The target is an acyl carrier protein from an unclassified Streptomyces.

Target sequence: MDSMRIDTDRATRRALIRDVAVAIFSAEPAAVEAATDFEKDLDVDSLLAVEFVVELESVLGVPLHVDQIPALMAGLDGAYDTVAETAGW

Starting nanobody, numbered sequentially along the chain: QVQLVQSGGGLVQAGGSLRLSCAASVRLSELINMGWYRQAPGKQRELVADIFRSGRTKYADSGKGRFTISRDNAKNTVYLQMNRLKPEDTAVYYCHARLITEGGLEAWGQGTQVTVSS

A model of the two together, with the target as the first chain:
Amino acid sequence: MDSMRIDTDRATRRALIRDVAVAIFSAEPAAVEAATDFEKDLDVDSLLAVEFVVELESVLGVPLHVDQIPALMAGLDGAYDTVAETAGW
Amino acid sequence: QVQLVQSGGGLVQAGGSLRLSCAASVRLSELINMGWYRQAPGKQRELVADIFRSGRTKYADSGKGRFTISRDNAKNTVYLQMNRLKPEDTAVYYCHARLITEGGLEAWGQGTQVTVSS
């Protein structure tokens, strides 16, 4: 079991969500970090949003649902908070 | 550290086919995605095709319908089948992978020239 401090876990998990977003949205890491609305700021359509959820599920092992897409699109902090609530982090 | 070893490529006449291969030094399940970029002289490197950990694929418009990305998990290898090649497909092709761990660490293959003659 890999035990980490809460702040370190948040940073690591947030960075992984960023990396999935970079790959799925074909966006620069800095642009993903700066965005507060992935759909508007990164031109993410509904198909890409669903693909993001599917890939987040695969990479993180957290069961996510399409009804969470609006919260998952609210920038990295919004995405992190949504995943953390679902996963119980 | 992930190493990507490419094979395939070369010279082909327009309308022909080529298959590119890229073997990773880690299991493909340790990657977020793996795929291919290309760079023609005087142009920026552009995505060609990606395959994600979930098995979903993504294609650039320029190759859609002509290119197919696939993987063999037992061999830690990803393939790009390129059909109906055009002179515009002439470029250096680079294998690319992104790791799940290590802060977004990326790996690139050495590049292979694909030349499509008319």
């Amino acid at each position: 079991m890999d035990s980490m401090r809460i702040d370190t876990d948040r940073a690591t998990r947030r960075a992984l969500i960023r990396d999935v977003a970079v790959a799925i949205f074909s966006a620069e890491p800095a642009a993903v970090e700066a965005a507060t609305d992935f759909e508007k700021d990164l031109d993410v359509d509904s198909l890409l949003a669903v693909e993001f959820v599917v890939e987040l599920e695969s990479v993180l092992g957290v069961p996510l649902h399409v009804d969470q897409i609006p919260a998952l699109m609210a920038g990295l902090d919004g995405a992190y908070d949504t995943v953390a609530e679902t996963a119980g982090w | 550290q992930v190493q990507l070893v490419q094979s395939g490529g070369g010279l082909v006449q327009a309308g022909g086919s080529l298959r590119l291969s890229c073997a990773a030094s880690v299991r493909l399940s340790e990657l977020i995605n793996m795929g291919w970029y290309r760079q023609a002289p005087g142009k920026q490197r552009e995505l060609v095709a990606d395959i994600f950990r979930s098995g979903r694929t993504k294609y650039a418009d320029s190759g859609k319908g002509r290119f197919t990305i696939s993987r063999d998990n037992a061999k830690n290898t990803v393939y790009l089948q390129m059909n109906r090649l055009k002179p515009e497909d002439t470029a250096v092709y680079y294998c690319h992978a992104r790791l799940i761990t290590e802060g977004g660490l990326e790996a690139w293959g050495q590049g292979t020239q694909v030349t499509v003659s008319s």

All structures and binding outcomes here come from computation, not measurement.

Does Gly103→Glu, in the binder's CDR3, improve binding? No, it is predicted to be neither better nor worse. Glycine only grazes the target's Arg18 and Asp19, and glutamate makes no lasting contact. The binder's neighboring Glu102 gains packing and a hydrogen bond with the target's Thr12, to no apparent benefit. The starting sequence remains the working design.

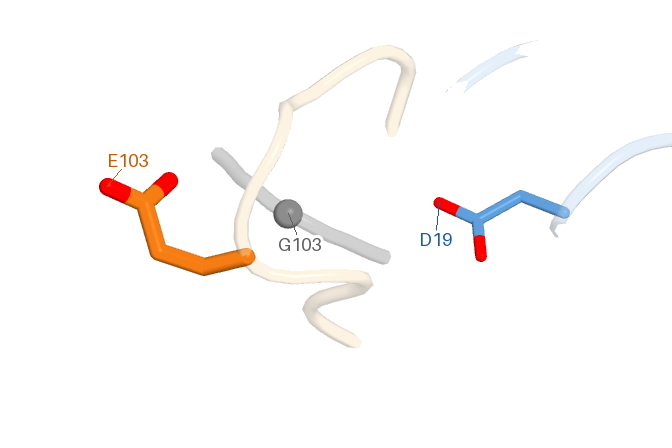
Gly103→Glu near the target's Asp19, with old side chains gray, new ones orange and target residues blue. The close-ups each come from a single predicted structure, whose polar contacts are dashed; a bond that most other predictions lack is treated as absent in the text.

If we introduce Lys58→Ile in CDR2 and Ile100→Phe in CDR3, should the binder improve? No, expect a steep decline. Lys58 hydrogen-bonds to the backbone of the target's Ile24, and Ile100 rests against the target's Leu16 and Val59, but this candidate finds no reliable binding position. Isoleucine's side chain cannot donate that bond, and phenylalanine may be too bulky. Either could be responsible, and neither is kept.

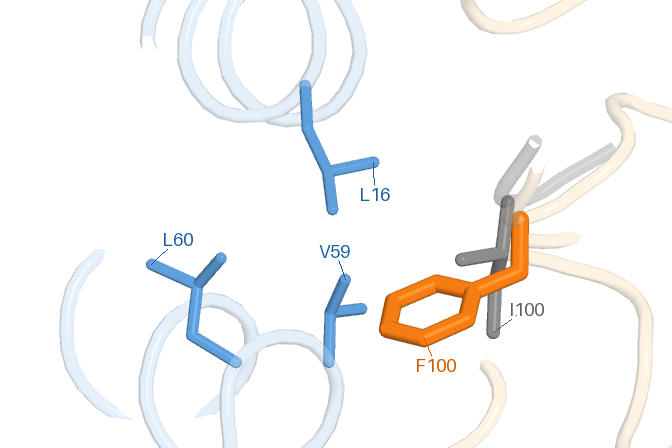
Ile100→Phe overlaid on the earlier pose, beside the target's Leu16, Val59 and Leu60.

Were the binder to carry Ile32→Asn in CDR1 along with Ile100→Val, how would it fare? Likely far worse than the working design. Ile32 lies against the target's Leu16, Asp19 and Val20, sharing Leu16 with Ile100. With one isoleucine made polar and the other shortened, no dependable complex emerges. Thinner hydrophobic packing is a plausible cause, though the two effects cannot be separated.

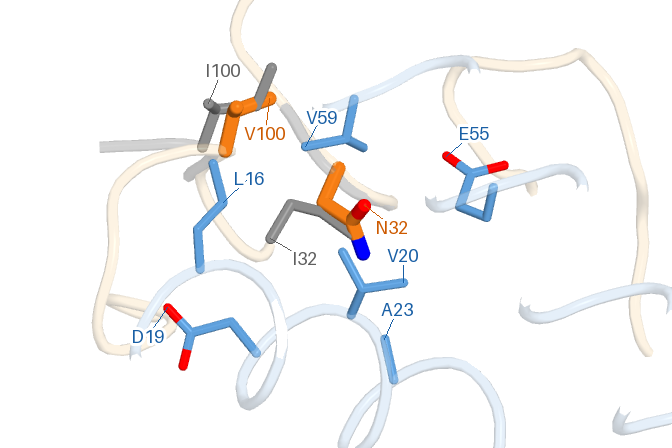
Ile32→Asn and Ile100→Val overlaid on the earlier pose, with the target's Leu16, Asp19, Val20 and Val59.

Does Ile100→Leu alone push affinity up or down? Down, by prediction. Leucine keeps the contact with the target's Val59 but loses the one with Leu16. These side chains are equal in size and differ in where they branch, so shape seems to matter as well as hydrophobicity. Ile100 stays.

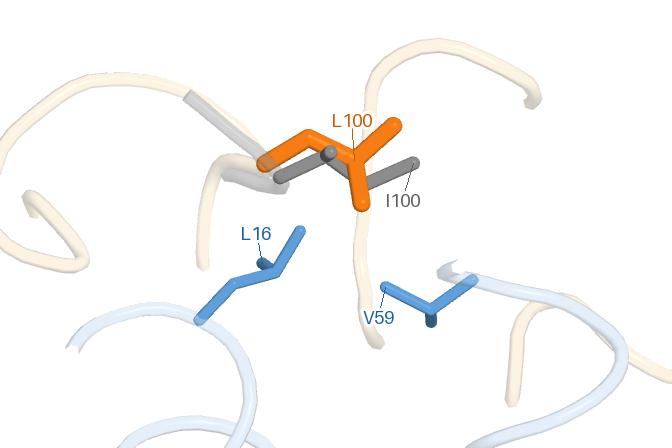
Ile100→Leu with the target's Leu16 and Val59.

Is Ser54→Thr, in CDR2, an improvement? No, it is a large predicted regression. Serine hydrogen-bonds to the target's Glu55 through both its backbone and its side chain. Threonine retains the hydroxyl, yet the candidate has no convincing placement, suggesting there is little room for even an added methyl group.

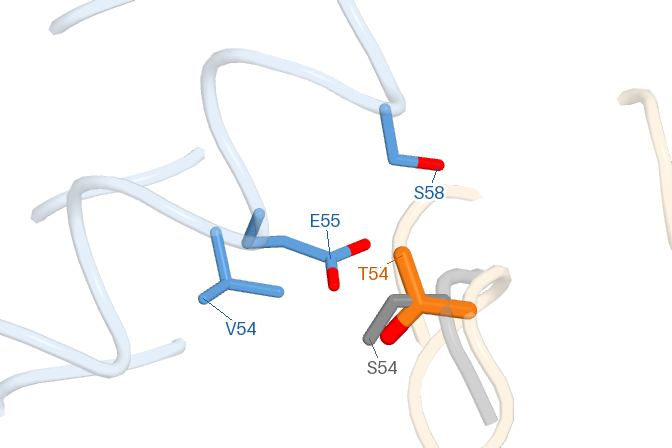
Ser54→Thr overlaid on the earlier pose, beside the target's Val54, Glu55 and Ser58.

Should we expect a gain from Lys58→Arg together with Leu105→Gly in CDR3? Yes, improvement is expected. Where lysine bonds to the backbone of the target's Ile24, arginine reaches that of Ala23 too, as suits its broad, hydrogen-donating tip. Position 105 has no steady contact before or after, and the binder's Gly104 loses its backbone hydrogen bond to the target's Asp19. Arginine offers the more visible explanation, but neither substitution is tested alone. Both enter the working design.

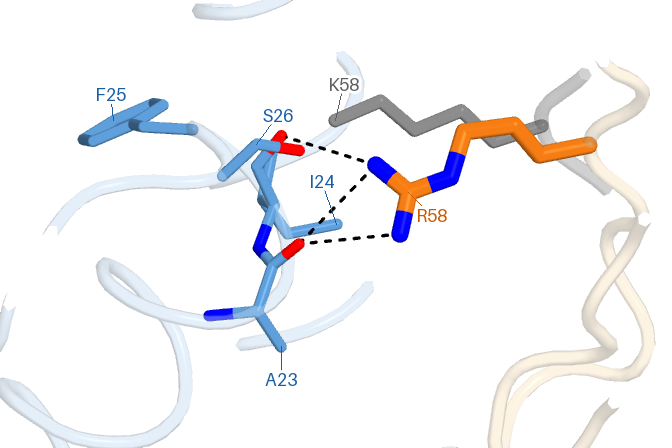
Lys58→Arg with the target's Ala23, Ile24, Phe25 and Ser26.

How would the binder fare with Glu102→Gly in CDR3? Likely better than the working design. Glutamate packs against the target's Thr12, whereas glycine only skims the helix from Thr12 to Asp19. Meanwhile, the binder's Gly104 recovers its bond to Asp19. Greater flexibility, or one less negative charge near an acidic target, may let the loop settle. Gly102 is carried forward.

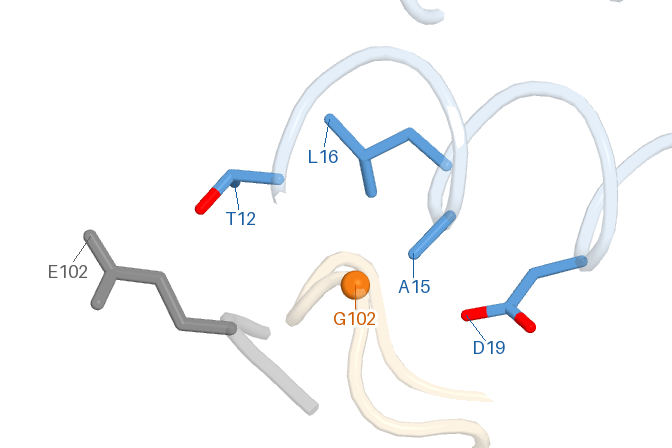
Glu102→Gly with the target's Thr12, Ala15, Leu16 and Asp19.

Which way does Gly104→Pro, further along that loop, move affinity? Sharply down, in the prediction. Glycine's backbone bonds to the target's Asp19, while proline, which has no amide hydrogen to donate, holds no steady contact. An earlier candidate improved despite losing this bond, so proline's rigidity probably contributes as well. Gly104 stays.

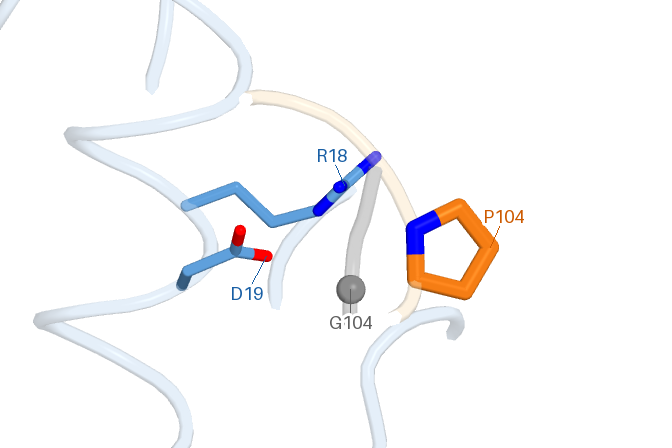
Gly104→Pro with the target's Arg18 and Asp19.

Does Arg56→Leu, in CDR2, improve binding? Yes, an improvement is predicted. Arginine packs against the target's Glu51 and forms a salt bridge with it. Leucine gives up the bridge but rests on both Glu51 and Val54. The binder's Ser54 also gains packing with the target's Val54 and Glu55, and its Ile32 with Glu55. A snugger fit appears to outweigh a charge pair, which often contributes little at a protein's surface. Leu56 joins the working design.

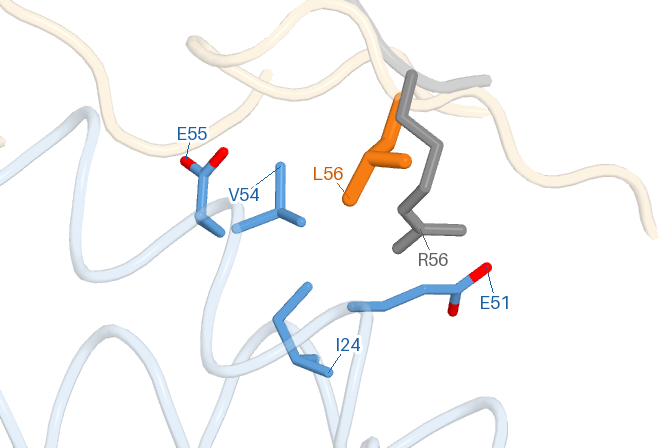
Arg56→Leu with the target's Ile24, Glu51, Val54 and Glu55.

If we introduce Ser54→Arg, should the binder improve? No, expect a severe decline. Serine now nestles against the target's Val54 and Glu55 while keeping its hydrogen bonds to Glu55. Arginine could in principle pair with that glutamate, but no trustworthy complex forms. As with threonine, lack of space is the likely obstacle.

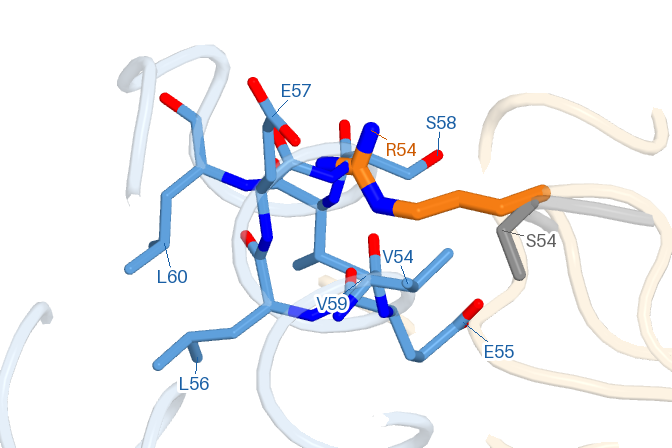
Ser54→Arg overlaid on the earlier pose, with the target's stretch from Val54 to Leu60.

Were the binder to carry Arg58→Tyr, how would it compare? Likely much worse than the working design. Arg58 hydrogen-bonds to the backbone of the target's Ala23 and Ile24, and by now to Ser26 too. With tyrosine, the binder's placement becomes uncertain. A stiff ring bearing a lone hydroxyl probably cannot serve these acceptors at the end of a helix as a flexible, positive side chain does.

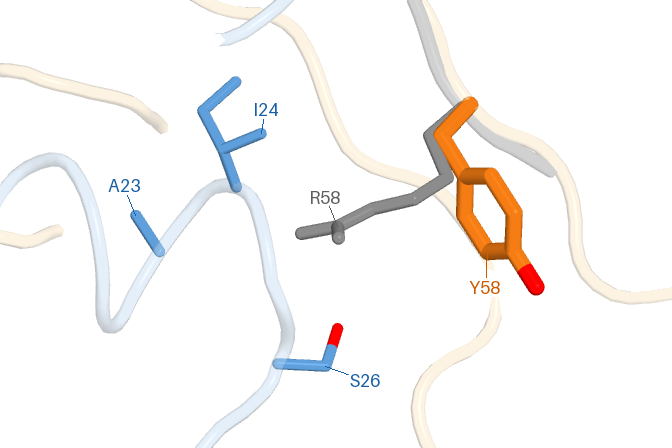
Arg58→Tyr overlaid on the earlier pose, beside the target's Ala23, Ile24 and Ser26.

Does Ser54→Asp raise or lower affinity? It lowers predicted affinity greatly. Serine's close fit against the target's Val54 and Glu55 gives way to no well-defined complex. Aspartate is larger and would set a negative charge beside Glu55, so repulsion may compound the crowding.

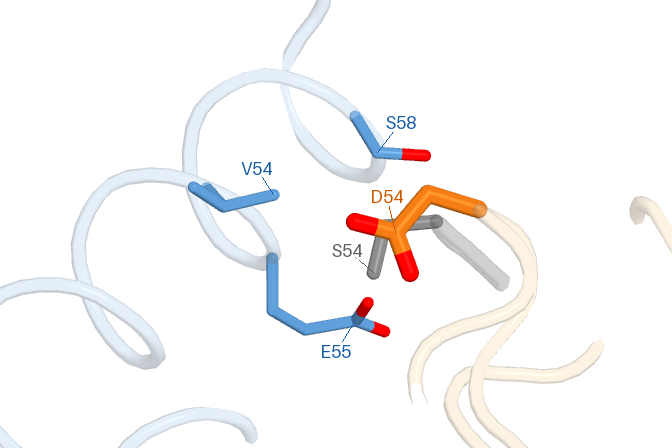
Ser54→Asp overlaid on the earlier pose, beside the target's Val54, Glu55 and Ser58.

Do Gly102→Arg and Gly103→Ser together make a better binder? No, a major regression is predicted. Both glycines brush the target's Arg18 and Asp19, and Gly102 also passes Thr12, Ala15 and Leu16. The candidate cannot be placed with confidence. Since position 103 tolerated glutamate earlier, suspicion falls on a bulky arginine beside this helix, though the pairing leaves that unproven.

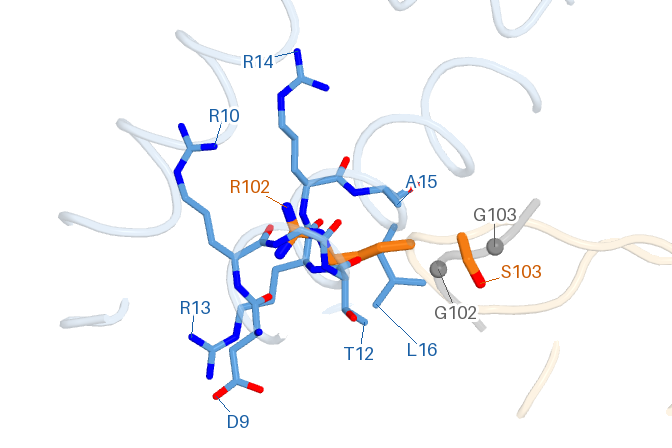
Gly102→Arg and Gly103→Ser overlaid on the earlier pose, with the target's stretch from Asp9 to Leu16.

Should we expect Ile32→Lys to help? No, expect a heavy loss. In the working design, Ile32 sits against the target's Asp19, Val20 and Glu55. Those acids might seem to invite lysine, yet no credible binding position is found. Together with the earlier asparagine candidate, this suggests that the spot needs nonpolar cover for Val20 more than a polar partner.

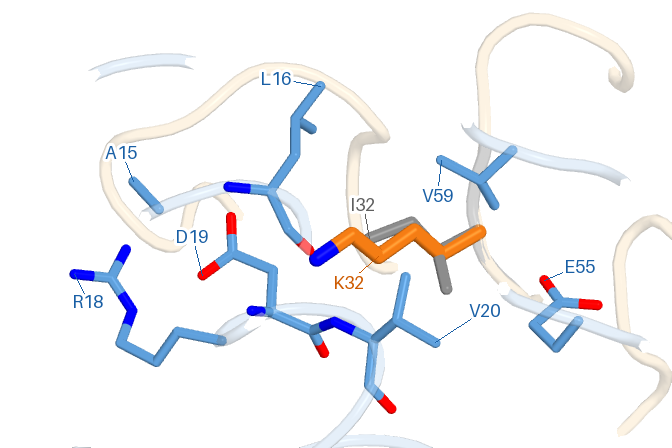
Ile32→Lys overlaid on the earlier pose, with target residues including Leu16, Asp19, Val20 and Glu55.

How would the binder fare with Leu56→Pro? Likely far worse than the working design. Leucine's packing on the target's Glu51 and Val54 disappears, and proline makes no lasting contact. The binder's Ile32 also loses Glu55, while its Arg53 loses a backbone bond to Glu55 and packing on the target's Ser58. Such widespread losses suggest that proline distorts CDR2.

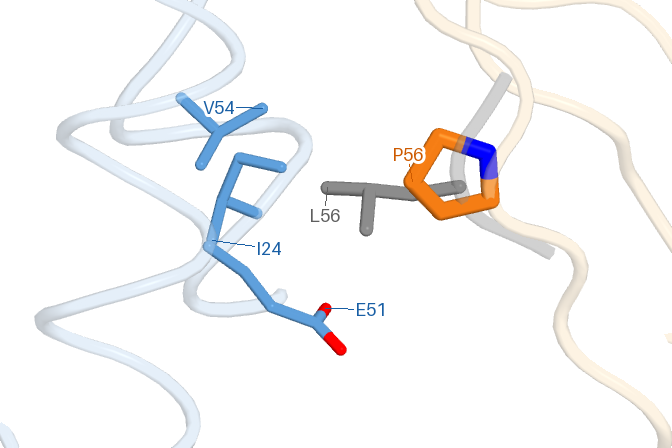
Leu56→Pro with the target's Ile24, Glu51 and Val54.

Does Ser54→Gln push affinity up or down? Far down, according to the prediction. The binder adopts a different pose, in which glutamine lies against the target's Thr12, Ala15 and Leu16 and hydrogen-bonds to Asp19, instead of meeting Val54 and Glu55. These new contacts probably reflect displacement from a site too tight for anything larger than serine.

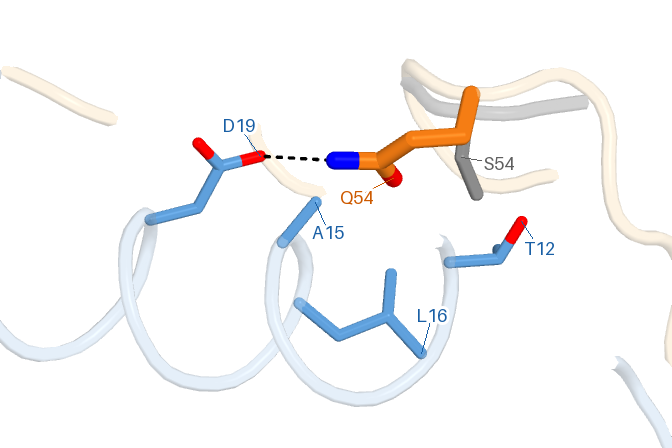
Ser54→Gln with the earlier binder overlaid on the new pose, beside the target's Thr12, Ala15, Leu16 and Asp19.

Is Gly103→Thr an improvement? No, predicted binding is essentially unchanged. Threonine, like glycine, only grazes the target's Arg18 and Asp19, consistent with a position at the interface's edge. The binder's Ile100 loses its packing on the target's Leu16 at no evident cost, so that contact alone may not explain the earlier decline with Ile100→Leu. The working design keeps Gly103.

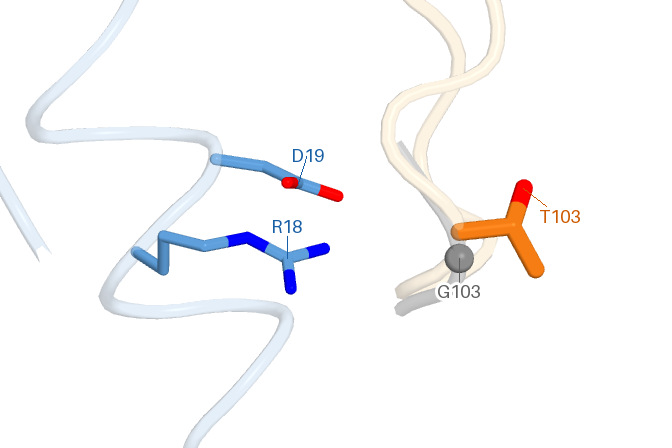
Gly103→Thr with the target's Arg18 and Asp19.

If we introduce Phe52→Arg in CDR2, should the binder improve? No, expect a pronounced decline. Phenylalanine covers the target's Ala23, Ile24 and Glu55. Arginine keeps the latter two and adds a salt bridge to Glu51, while the binder's Gly102 gains a backbone bond to the target's Arg18. However, the Ala23 contact goes, as does the packing of the binder's Ile32 on Glu55 and of its Ser54 on Val54 and Glu55. The new polar bonds apparently cannot replace the fit around the ring.

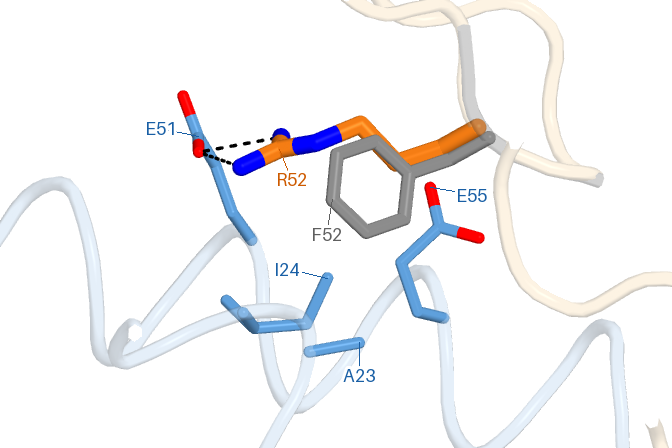
Phe52→Arg with the target's Ala23, Ile24, Glu51 and Glu55.

The best design overall carries Arg56→Leu, Lys58→Arg, Glu102→Gly and Leu105→Gly. It is predicted to bind far better than the starting nanobody, with a confidently modelled interface.

Final sequence: QVQLVQSGGGLVQAGGSLRLSCAASVRLSELINMGWYRQAPGKQRELVADIFRSGLTRYADSGKGRFTISRDNAKNTVYLQMNRLKPEDTAVYYCHARLITGGGGEAWGQGTQVTVSS

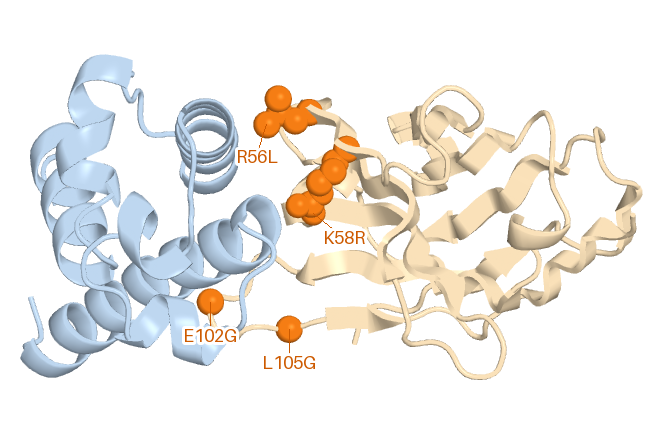
The final complex, with the target pale blue, the binder pale orange and side chains that differ from the start as orange spheres.

For this target, the predictions favor close nonpolar packing across its helices. That means the binder's Ile32 over the target's Val20, Phe52 over Ala23 and Ile24, Leu56 against Val54 and Glu51, and Ile100 against Leu16 and Val59.

They also favor well-fitted hydrogen bonds, with the binder's small Ser54 at the target's Glu55 and its Arg58 reaching Ser26 and the backbone of Ala23 and Ile24. The binder's Arg53, bonding to the target's Glu55 and Ser58, and Arg98, resting on Ala23, take part too but are never varied. In CDR3, glycine is preferred at 102 and at 104, whose backbone meets the target's Asp19, while 103 accepts glutamate or threonine without gain.

The predictions argue against enlarging the binder's Ser54, placing proline at 56 or 104, or putting tyrosine at 58. They also discourage trading packing for charge: although the target is acidic, nonpolar side chains outperform positive ones at binder positions 32, 52 and 56.